Editing a minibinder against a WXG100 family protein

The target is a WXG100 family type VII secretion target from Lentzea albidocapillata.

Target sequence: MVSLGEVGQRLREVLLKAEQLINALRQAESLAKDACELLGPAGRGSRHEDDYSAVLRHWNDAHVGVGDLVTQAQQVSERIADI

Starting minibinder: LARIKRGKREAIRLLNEMIELLREALDLADRIDDDSPDVRRKYARIQAALAEVKRLRNRARRAFDLMIRAARRAIAVIRRDLRRRRGGGGGRRN

The predicted pose of the binder on its target:
Amino acid sequence: MVSLGEVGQRLREVLLKAEQLINALRQAESLAKDACELLGPAGRGSRHEDDYSAVLRHWNDAHVGVGDLVTQAQQVSERIADI
Amino acid sequence: LARIKRGKREAIRLLNEMIELLREALDLADRIDDDSPDVRRKYARIQAALAEVKRLRNRARRAFDLMIRAARRAIAVIRRDLRRRRGGGGGRRN
């Protein structure tokens, strides 16, 4: 016998995994932010300033991208919770 | 770099588990004898959520791959900078 309760149990398990995912993504976002904050000052006055600027740009893109993932993961989690 | 790769593996593992749980929920919902509008609505919402999680997985792979590339490039730049400092600007005979 299959019931909505069994479906609900699977959805609840998805929500637990979603919380763990959001935490992992926030940690990645924090890493990207820290890299941006370290690379900016490190590149100023360097003979390789153009190289550091290019790397910083990639890290800024990564930081924004992971931030978007956190937002999207939260939105998906809310939709699943409303099912 | 190792932390970023671990983060990628963890995120992808969690997304795959979410996909499998959503597929299980769809299979269970499909086996409910009651074909009420409420059950059909829940089924459709689970299908939509599964599609969203699959899209999220693809975006997560791309985002972590960008971080990994950025980390490799940062290491390469720092290593070149350190080699120049160690070499004193001209400690070579080529």

All structures and binding outcomes here come from computer prediction, and none has been measured in an experiment.

1. R45K is expected to leave binding about where it is. On the binder's second helix, arginine and lysine both rest against the target's I83, so either long, positive side chain seems adequate. The reference, meaning the best design so far and the one each new edit is made on, remains the starting sequence.

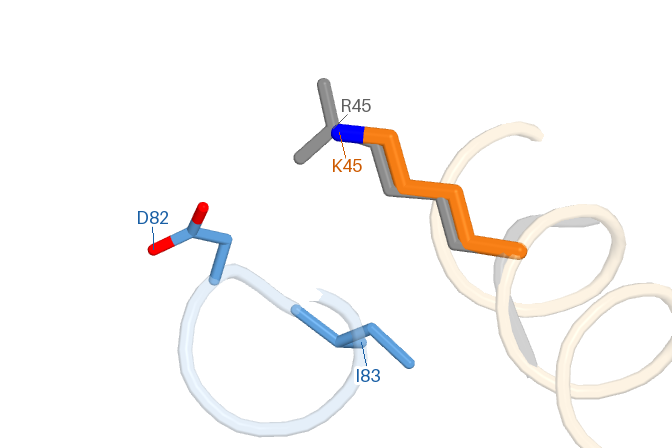
R45K beside target D82 and I83, with the old side chain in gray, the new one in orange and the target's residues in blue. These views use one predicted model apiece and draw its polar contacts as dashes; a bond that most other predictions lack is treated as absent in the text.

2. A25V is expected to hurt. This alanine on the binder's first helix only grazes the target's V7, R10 and L11. Valine presses against R10 and L11, but binder L28 loses target E6 and binder I46 loses target L11. The branched side chain probably crowds a tight spot at its neighbors' expense, and alanine stays.

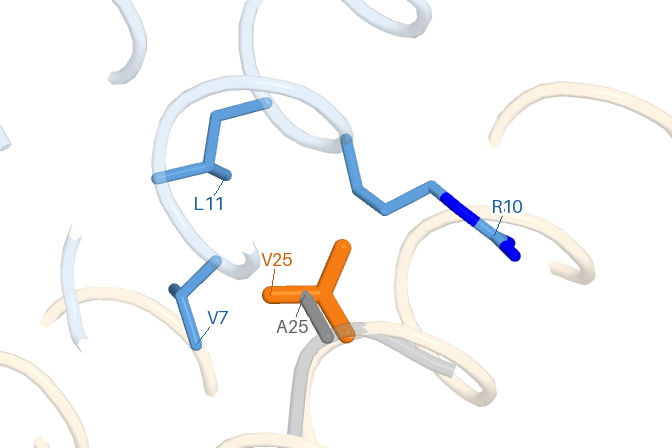
A25V with target V7, R10 and L11.

3. A74P makes no appreciable difference to predicted binding. The second-helix alanine brushes target V55 and W59, whereas proline has no lasting contact. Binder A70 also loses its backbone hydrogen bond to target W59, binder V77 leaves target Y52, and binder R80 drops its salt bridge to target D51. Proline often disturbs a helix, and these losses don't explain the even result. The edit is not kept.

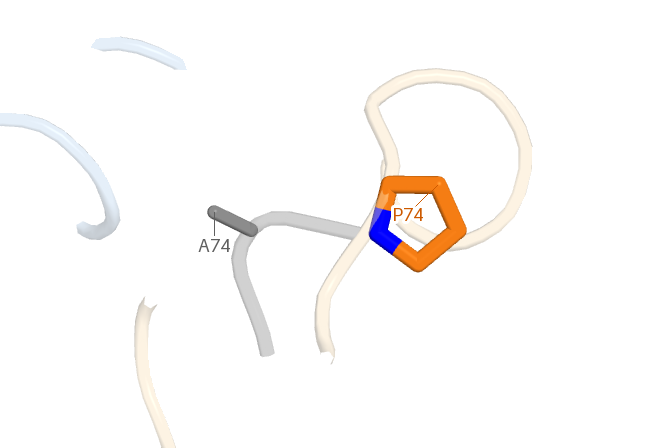
A74P, with the old binder laid onto the new pose and no target residue close enough to draw.

4. M18N is expected to hurt binding. Methionine reaches from the first helix across the target's V14, K17 and A18, while asparagine keeps V14 and K17 but falls short of A18. A short polar amide is likely a poor cover for this largely nonpolar patch, so the reference keeps methionine.

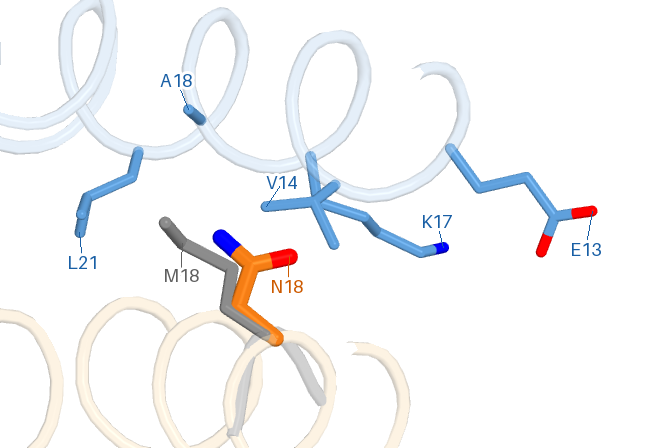
M18N among target E13, V14, K17, A18 and L21.

5. L22K is expected to hurt a great deal. One turn further along the first helix, leucine sits against target V14. Lysine touches V14 and also target I80, while binder A49 loses I80 and binder M67 loses target A28. Binder R73 and D81 make new contacts farther away, but the likely problem is a charge placed among hydrophobic side chains with nothing to pair with. Leucine stays.

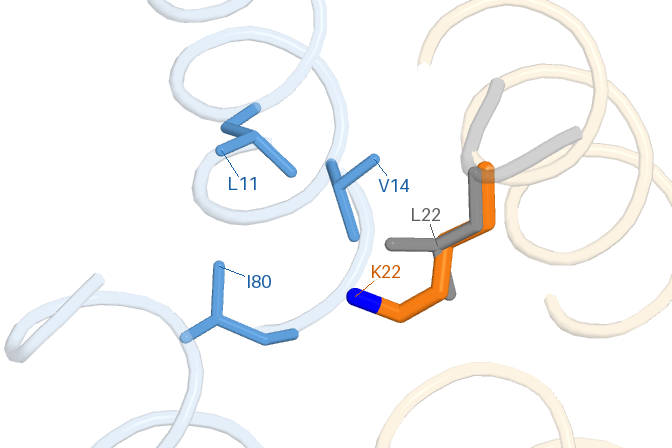
L22K with target L11, V14 and I80.

6. With L28I, predicted binding holds roughly steady. Leucine, late in the first helix, lies against target V2, E6 and R10. Isoleucine trades V2 for V7, and binder I46 slips off target L11. This site appears to accept a differently shaped hydrophobic side chain, but the reference is unchanged.

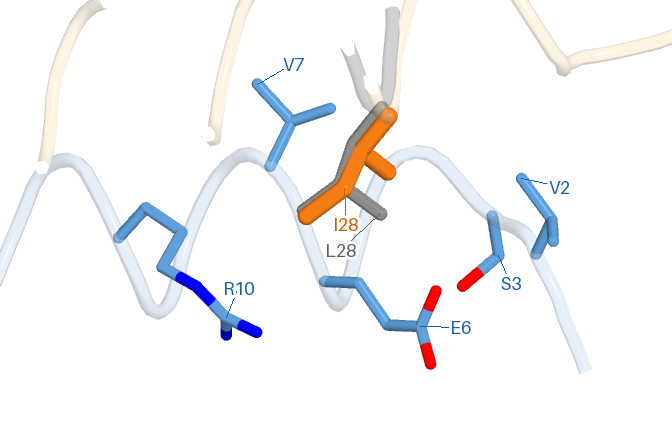
L28I with target V2, S3, E6, V7 and R10.

7. L28N+E52Q+A60I+F64H is expected neither to help nor to hurt. Asparagine at 28 retains only target V2. On the second helix, glutamine at 52 replaces a salt bridge to target R79 with packing against V76 and R79, and histidine at 64 loosens phenylalanine's hold on target L25 and A28. Isoleucine at 60, however, reaches target L21, L25 and L69, where alanine only skimmed L69. That added packing may offset the losses, though the edits can't be separated. None is adopted.

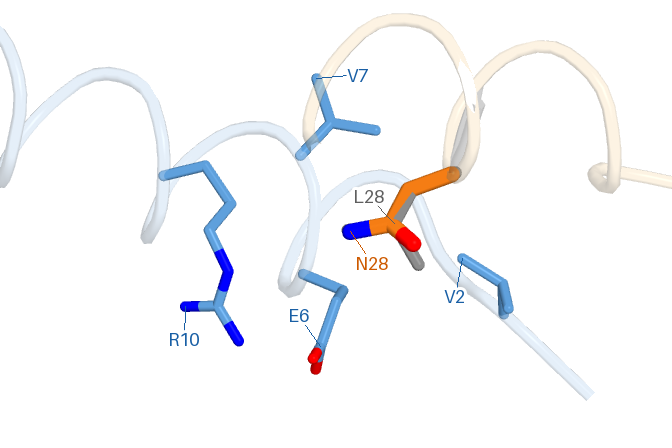
L28N with target V2, E6, V7 and R10.

8. R3Y+E17G+L21K+R73G also comes out about level in the prediction. On the first helix, tyrosine at 3 gives up arginine's contact with target L31, which binder I4 and M67 pick up, and glycine at 17 removes a salt bridge to target K17. Lysine at 21 loses leucine's contact with target V14 and pairs with target E13, though it lies near the like-charged R10. On the second helix, glycine at 73 forfeits a hydrogen bond to target H58. The lost contacts may be dispensable or compensated, and the reference stands.

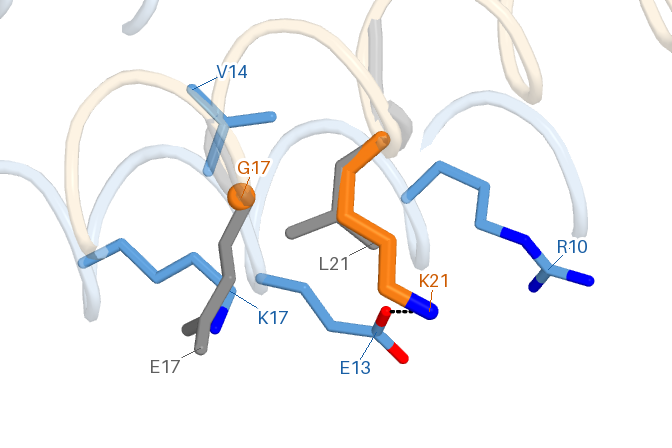
L21K and E17G with target R10, E13, V14 and K17.

9. I4H+L21A+L22I+A25Q, all on the first helix, is expected to hurt badly. Histidine at 4 keeps target W59 and adds L31, and isoleucine at 22 still meets target V14. Alanine at 21 loses target E13 and only just reaches V14. Glutamine at 25 pushes against target R10 and L11, while binder L28 comes away from target E6 and R10. This resembles the crowding seen with A25V, though any of the edits could contribute. The set is dropped.

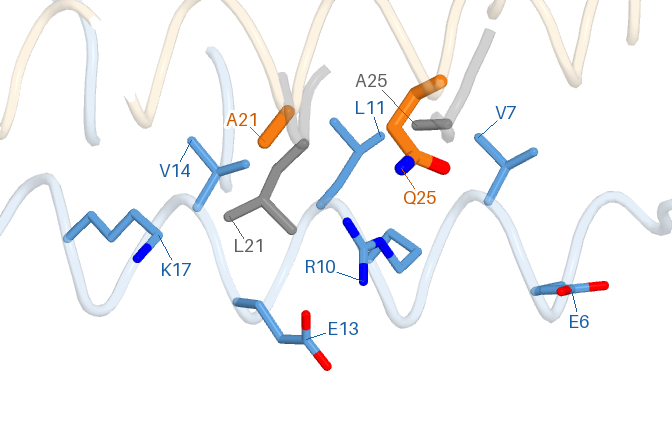
A25Q and L21A with target E6, V7, R10, L11, E13, V14 and K17.

10. L28M has little effect on expected binding. Methionine covers the same target residues as leucine, V2, E6 and R10, and far away binder L66 comes against target D61 and A62. Together with L28I, this suggests that position 28 is forgiving about shape. Leucine is retained.

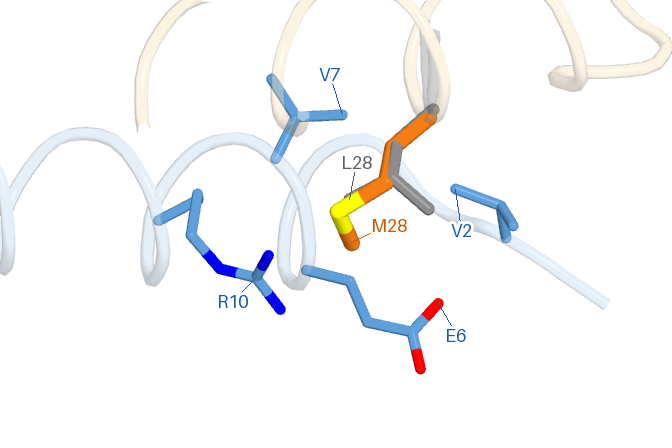
L28M with target V2, E6, V7 and R10.

11. A71S is predicted to be roughly neutral. Both small side chains sit against target W59 from the second helix, and serine's hydroxyl gains no hydrogen bond to the target. Binder L66 again touches target D61 and A62 with no evident benefit, and the edit is not carried forward.

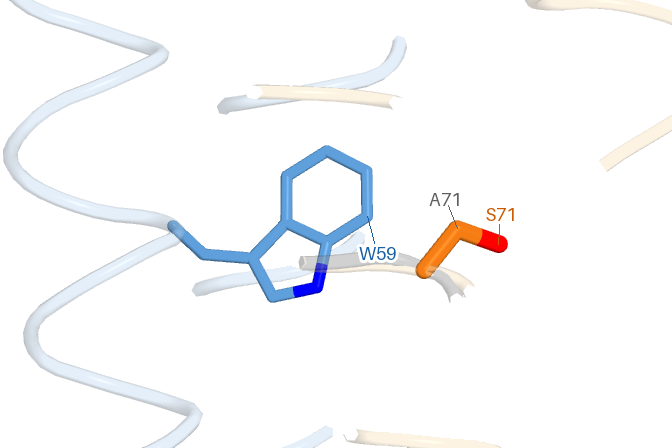
A71S next to target W59.

12. K42H is expected to hurt. Early in the second helix, histidine preserves lysine's packing on target L4 and I83 and its hydrogen bond to the I83 backbone. The only loss is distant, between binder M67 and target A28, so the contacts don't readily explain the result. Lysine's charge or flexibility may matter near the end of the target chain, and it stays.

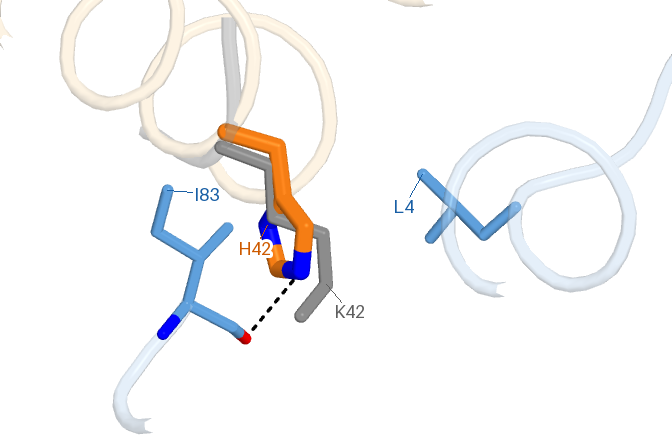
K42H with target L4 and I83.

13. R84D is expected to help. At the far end of the second helix, arginine simply leans on H48 in a target loop. Aspartate hydrogen-bonds to that histidine, and binder R80 now packs against it too. Since the adjacent target residue is R47, replacing a positive charge with a negative one plausibly suits this loop as well. This design becomes the reference.

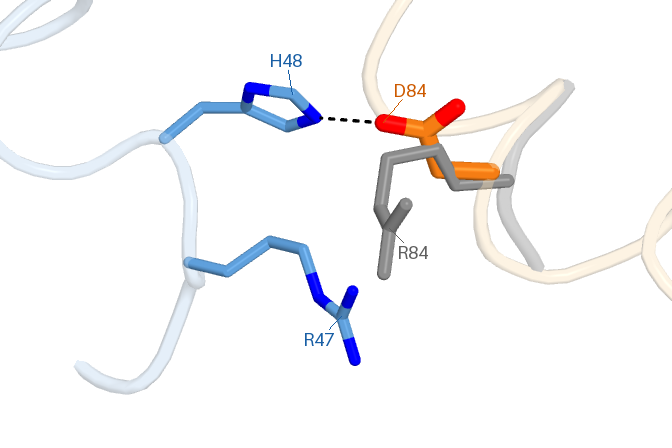
R84D with target R47 and H48.

14. L21H+A25K+E52K+D81Y is expected to hurt severely. The complex can no longer be placed with confidence, so only the old contacts offer clues. Binder L21 covers target E13 and V14, and binder A25 occupies the tight spot beside target R10. Binder E52 pairs with target R79, and binder D81 hydrogen-bonds to target S46 and Y52. The lysines could bring positive charge up against those arginines, and tyrosine could disrupt the hydrogen bonds, but no single cause is established. All are discarded.

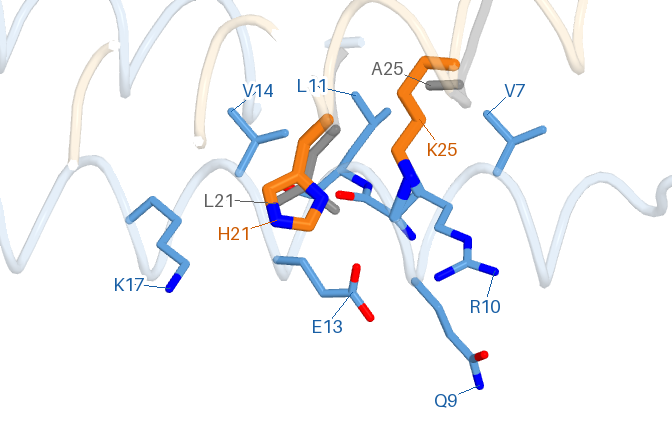
L21H and A25K with target V7, Q9, R10, L11, E13, V14 and K17.

15. For E10D+M18S+R31Y+R85H, the expectation is that it hurts binding. Aspartate at 10 loses a faint touch on target A24, tyrosine at 31 rests on target V2 as arginine did, and position 85 has no stable target contact either way. The clearest change is serine at 18, which hardly reaches target V14 and K17 and misses A18. Given M18N, losing methionine is the likeliest cause, although it is not isolated here. The reference stays put.

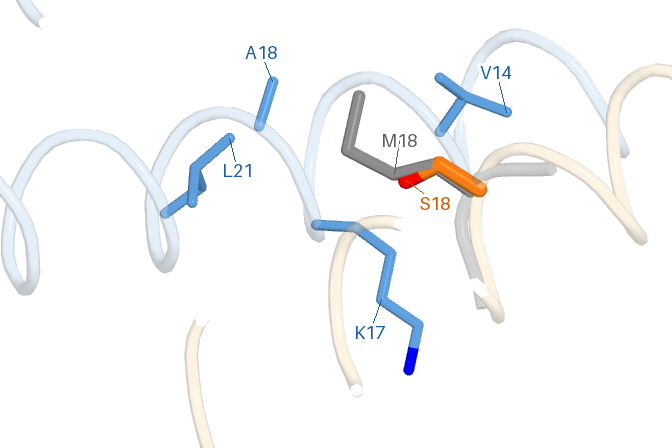
M18S with target V14, K17, A18 and L21.

16. E24F+V39E+A74G+I78V is expected to hurt too. Phenylalanine at 24, on the first helix, turns a salt bridge with target R10 into plain packing. On the second helix, glutamate at 39 puts a charge against hydrophobic target L4, glycine at 74 loses the contact alanine has with target L39 in the reference, and valine at 78 still meets target Y52. Binder K42 also loses its hydrogen bond to target I83, and binder A60 and M67 shed some packing. The cost may be shared, and none of the edits is kept.

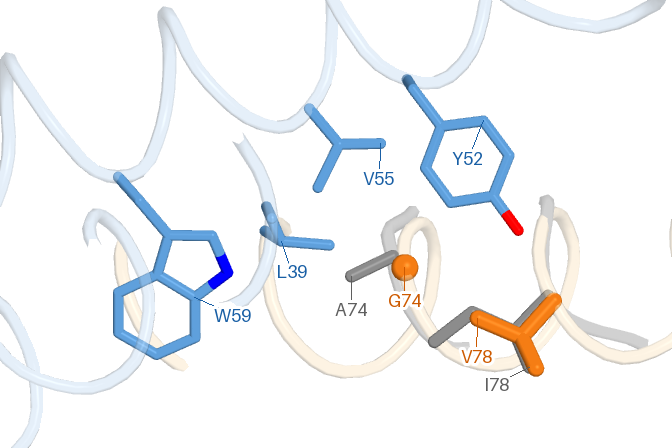
A74G and I78V with target L39, Y52, V55 and W59.

17. V53L leaves expected binding essentially unchanged. Midway along the second helix, valine sits just at the edge of target V76 and I80, and the longer leucine settles against V76. Binder E17 and L21 gain packing on target K17, and binder L66 touches target D61. There seems to be room here but little reward for filling it, so valine remains.

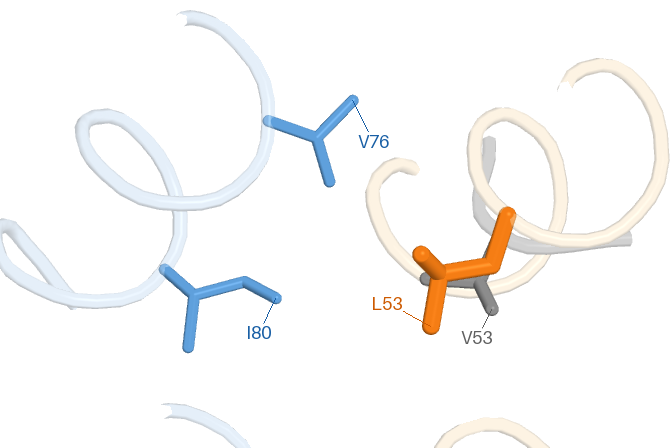
V53L with target V76 and I80.

18. L66Y is expected to help. In the reference, this second-helix leucine has no consistent target contact. Tyrosine lies against target H58, D61 and A62, hydrogen-bonds to D61 and makes a backbone hydrogen bond with H58. Leucine touched D61 and A62 in some earlier designs without a gain, so the broader ring and its hydrogen bonding probably account for the difference. The new reference carries both R84D and L66Y.

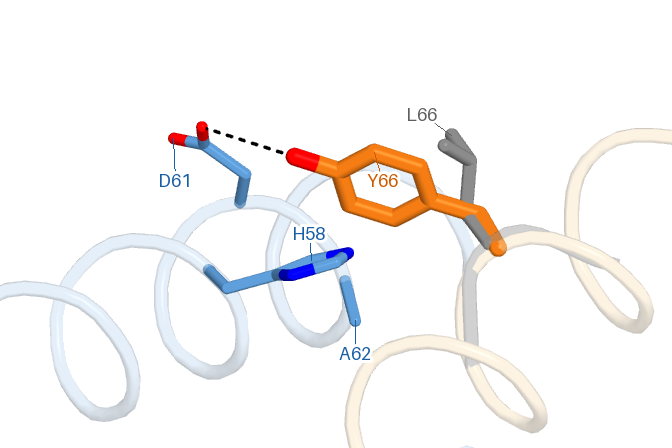
L66Y with target H58, D61 and A62.

19. D38R+A60V+A70L+A74S, all on the second helix, is expected to help. Arginine at 38 just reaches target L4, where aspartate had no stable contact, and valine at 60 meets target L25 in place of alanine's L69. Leucine at 70 brings more bulk against target H58 and W59 but loses alanine's backbone hydrogen bond to W59. Serine at 74 trades packing on target L39 for its own hydrogen bond to W59. Around them, binder L56 and R59 gain target Q72 and L69 respectively, while binder I4, F64 and Y66 lose packing on target W59, L25 and D61 respectively. A better fit around target W59 is a reasonable guess, but no edit can be credited alone. The whole set is carried forward.

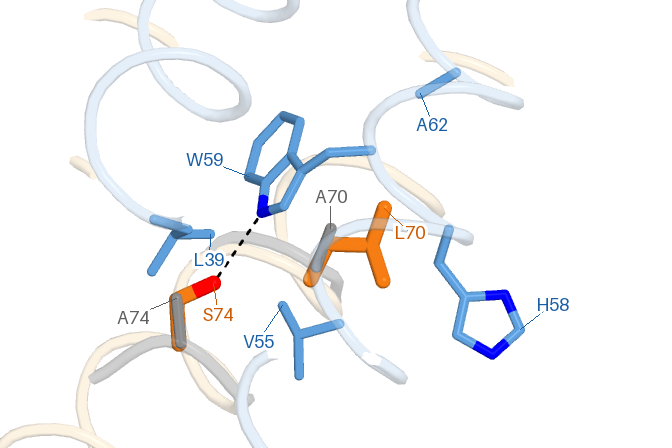
A70L and A74S with target L39, V55, H58, W59 and A62.

The best design overall is design 19, which differs from the start by D38R+A60V+L66Y+A70L+A74S+R84D. It is predicted to bind far better than the starting minibinder, with a confidently modelled interface.

Final sequence: LARIKRGKREAIRLLNEMIELLREALDLADRIDDDSPRVRRKYARIQAALAEVKRLRNRVRRAFDYMIRLARRSIAVIRRDLRDRRGGGGGRRN

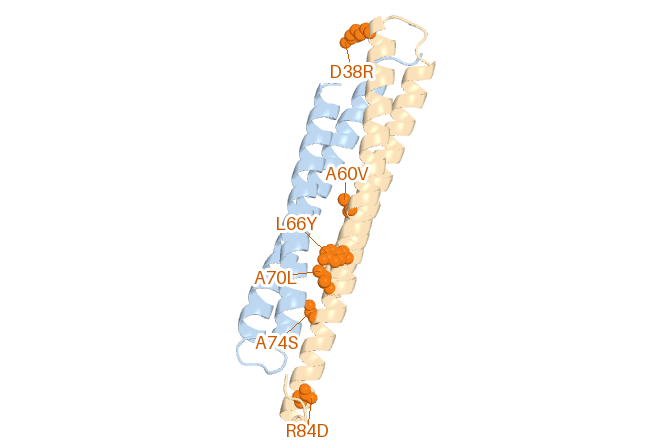
The whole final complex, with the target in pale blue, the binder in pale orange and the side chains that differ from the start as orange spheres.

For this target, the predictions favor a hydrophobic face on the binder's first helix, with methionine at 18 and leucine at 22 covering the region around target V14, and a small alanine at 25. Binder position 28 is more permissive, taking leucine, isoleucine or methionine. Along the second helix, binder I46, A49, L56 and V60 continue the nonpolar surface, and lysine is preferred to histidine at 42.

Around target H58, W59 and A62, the predictions favor tyrosine at binder position 66, with leucine at 70 and serine at 74 supported only as part of a group. The target's S46 to H48 loop suits acidic partners: in the final model, binder D81 hydrogen-bonds to target S46 and Y52, while binder D84 hydrogen-bonds to target H48 and forms a salt bridge with target R47. Binder E24 and E52 pair with target R10 and R79, though neither pairing was shown to be essential.

The changes to avoid, going by the predictions, are short polar residues at binder position 18, a positive charge at 22 and added bulk at 25. Extra contact alone is a poor guide, and the single edits predicted to help both added hydrogen bonding to polar target residues.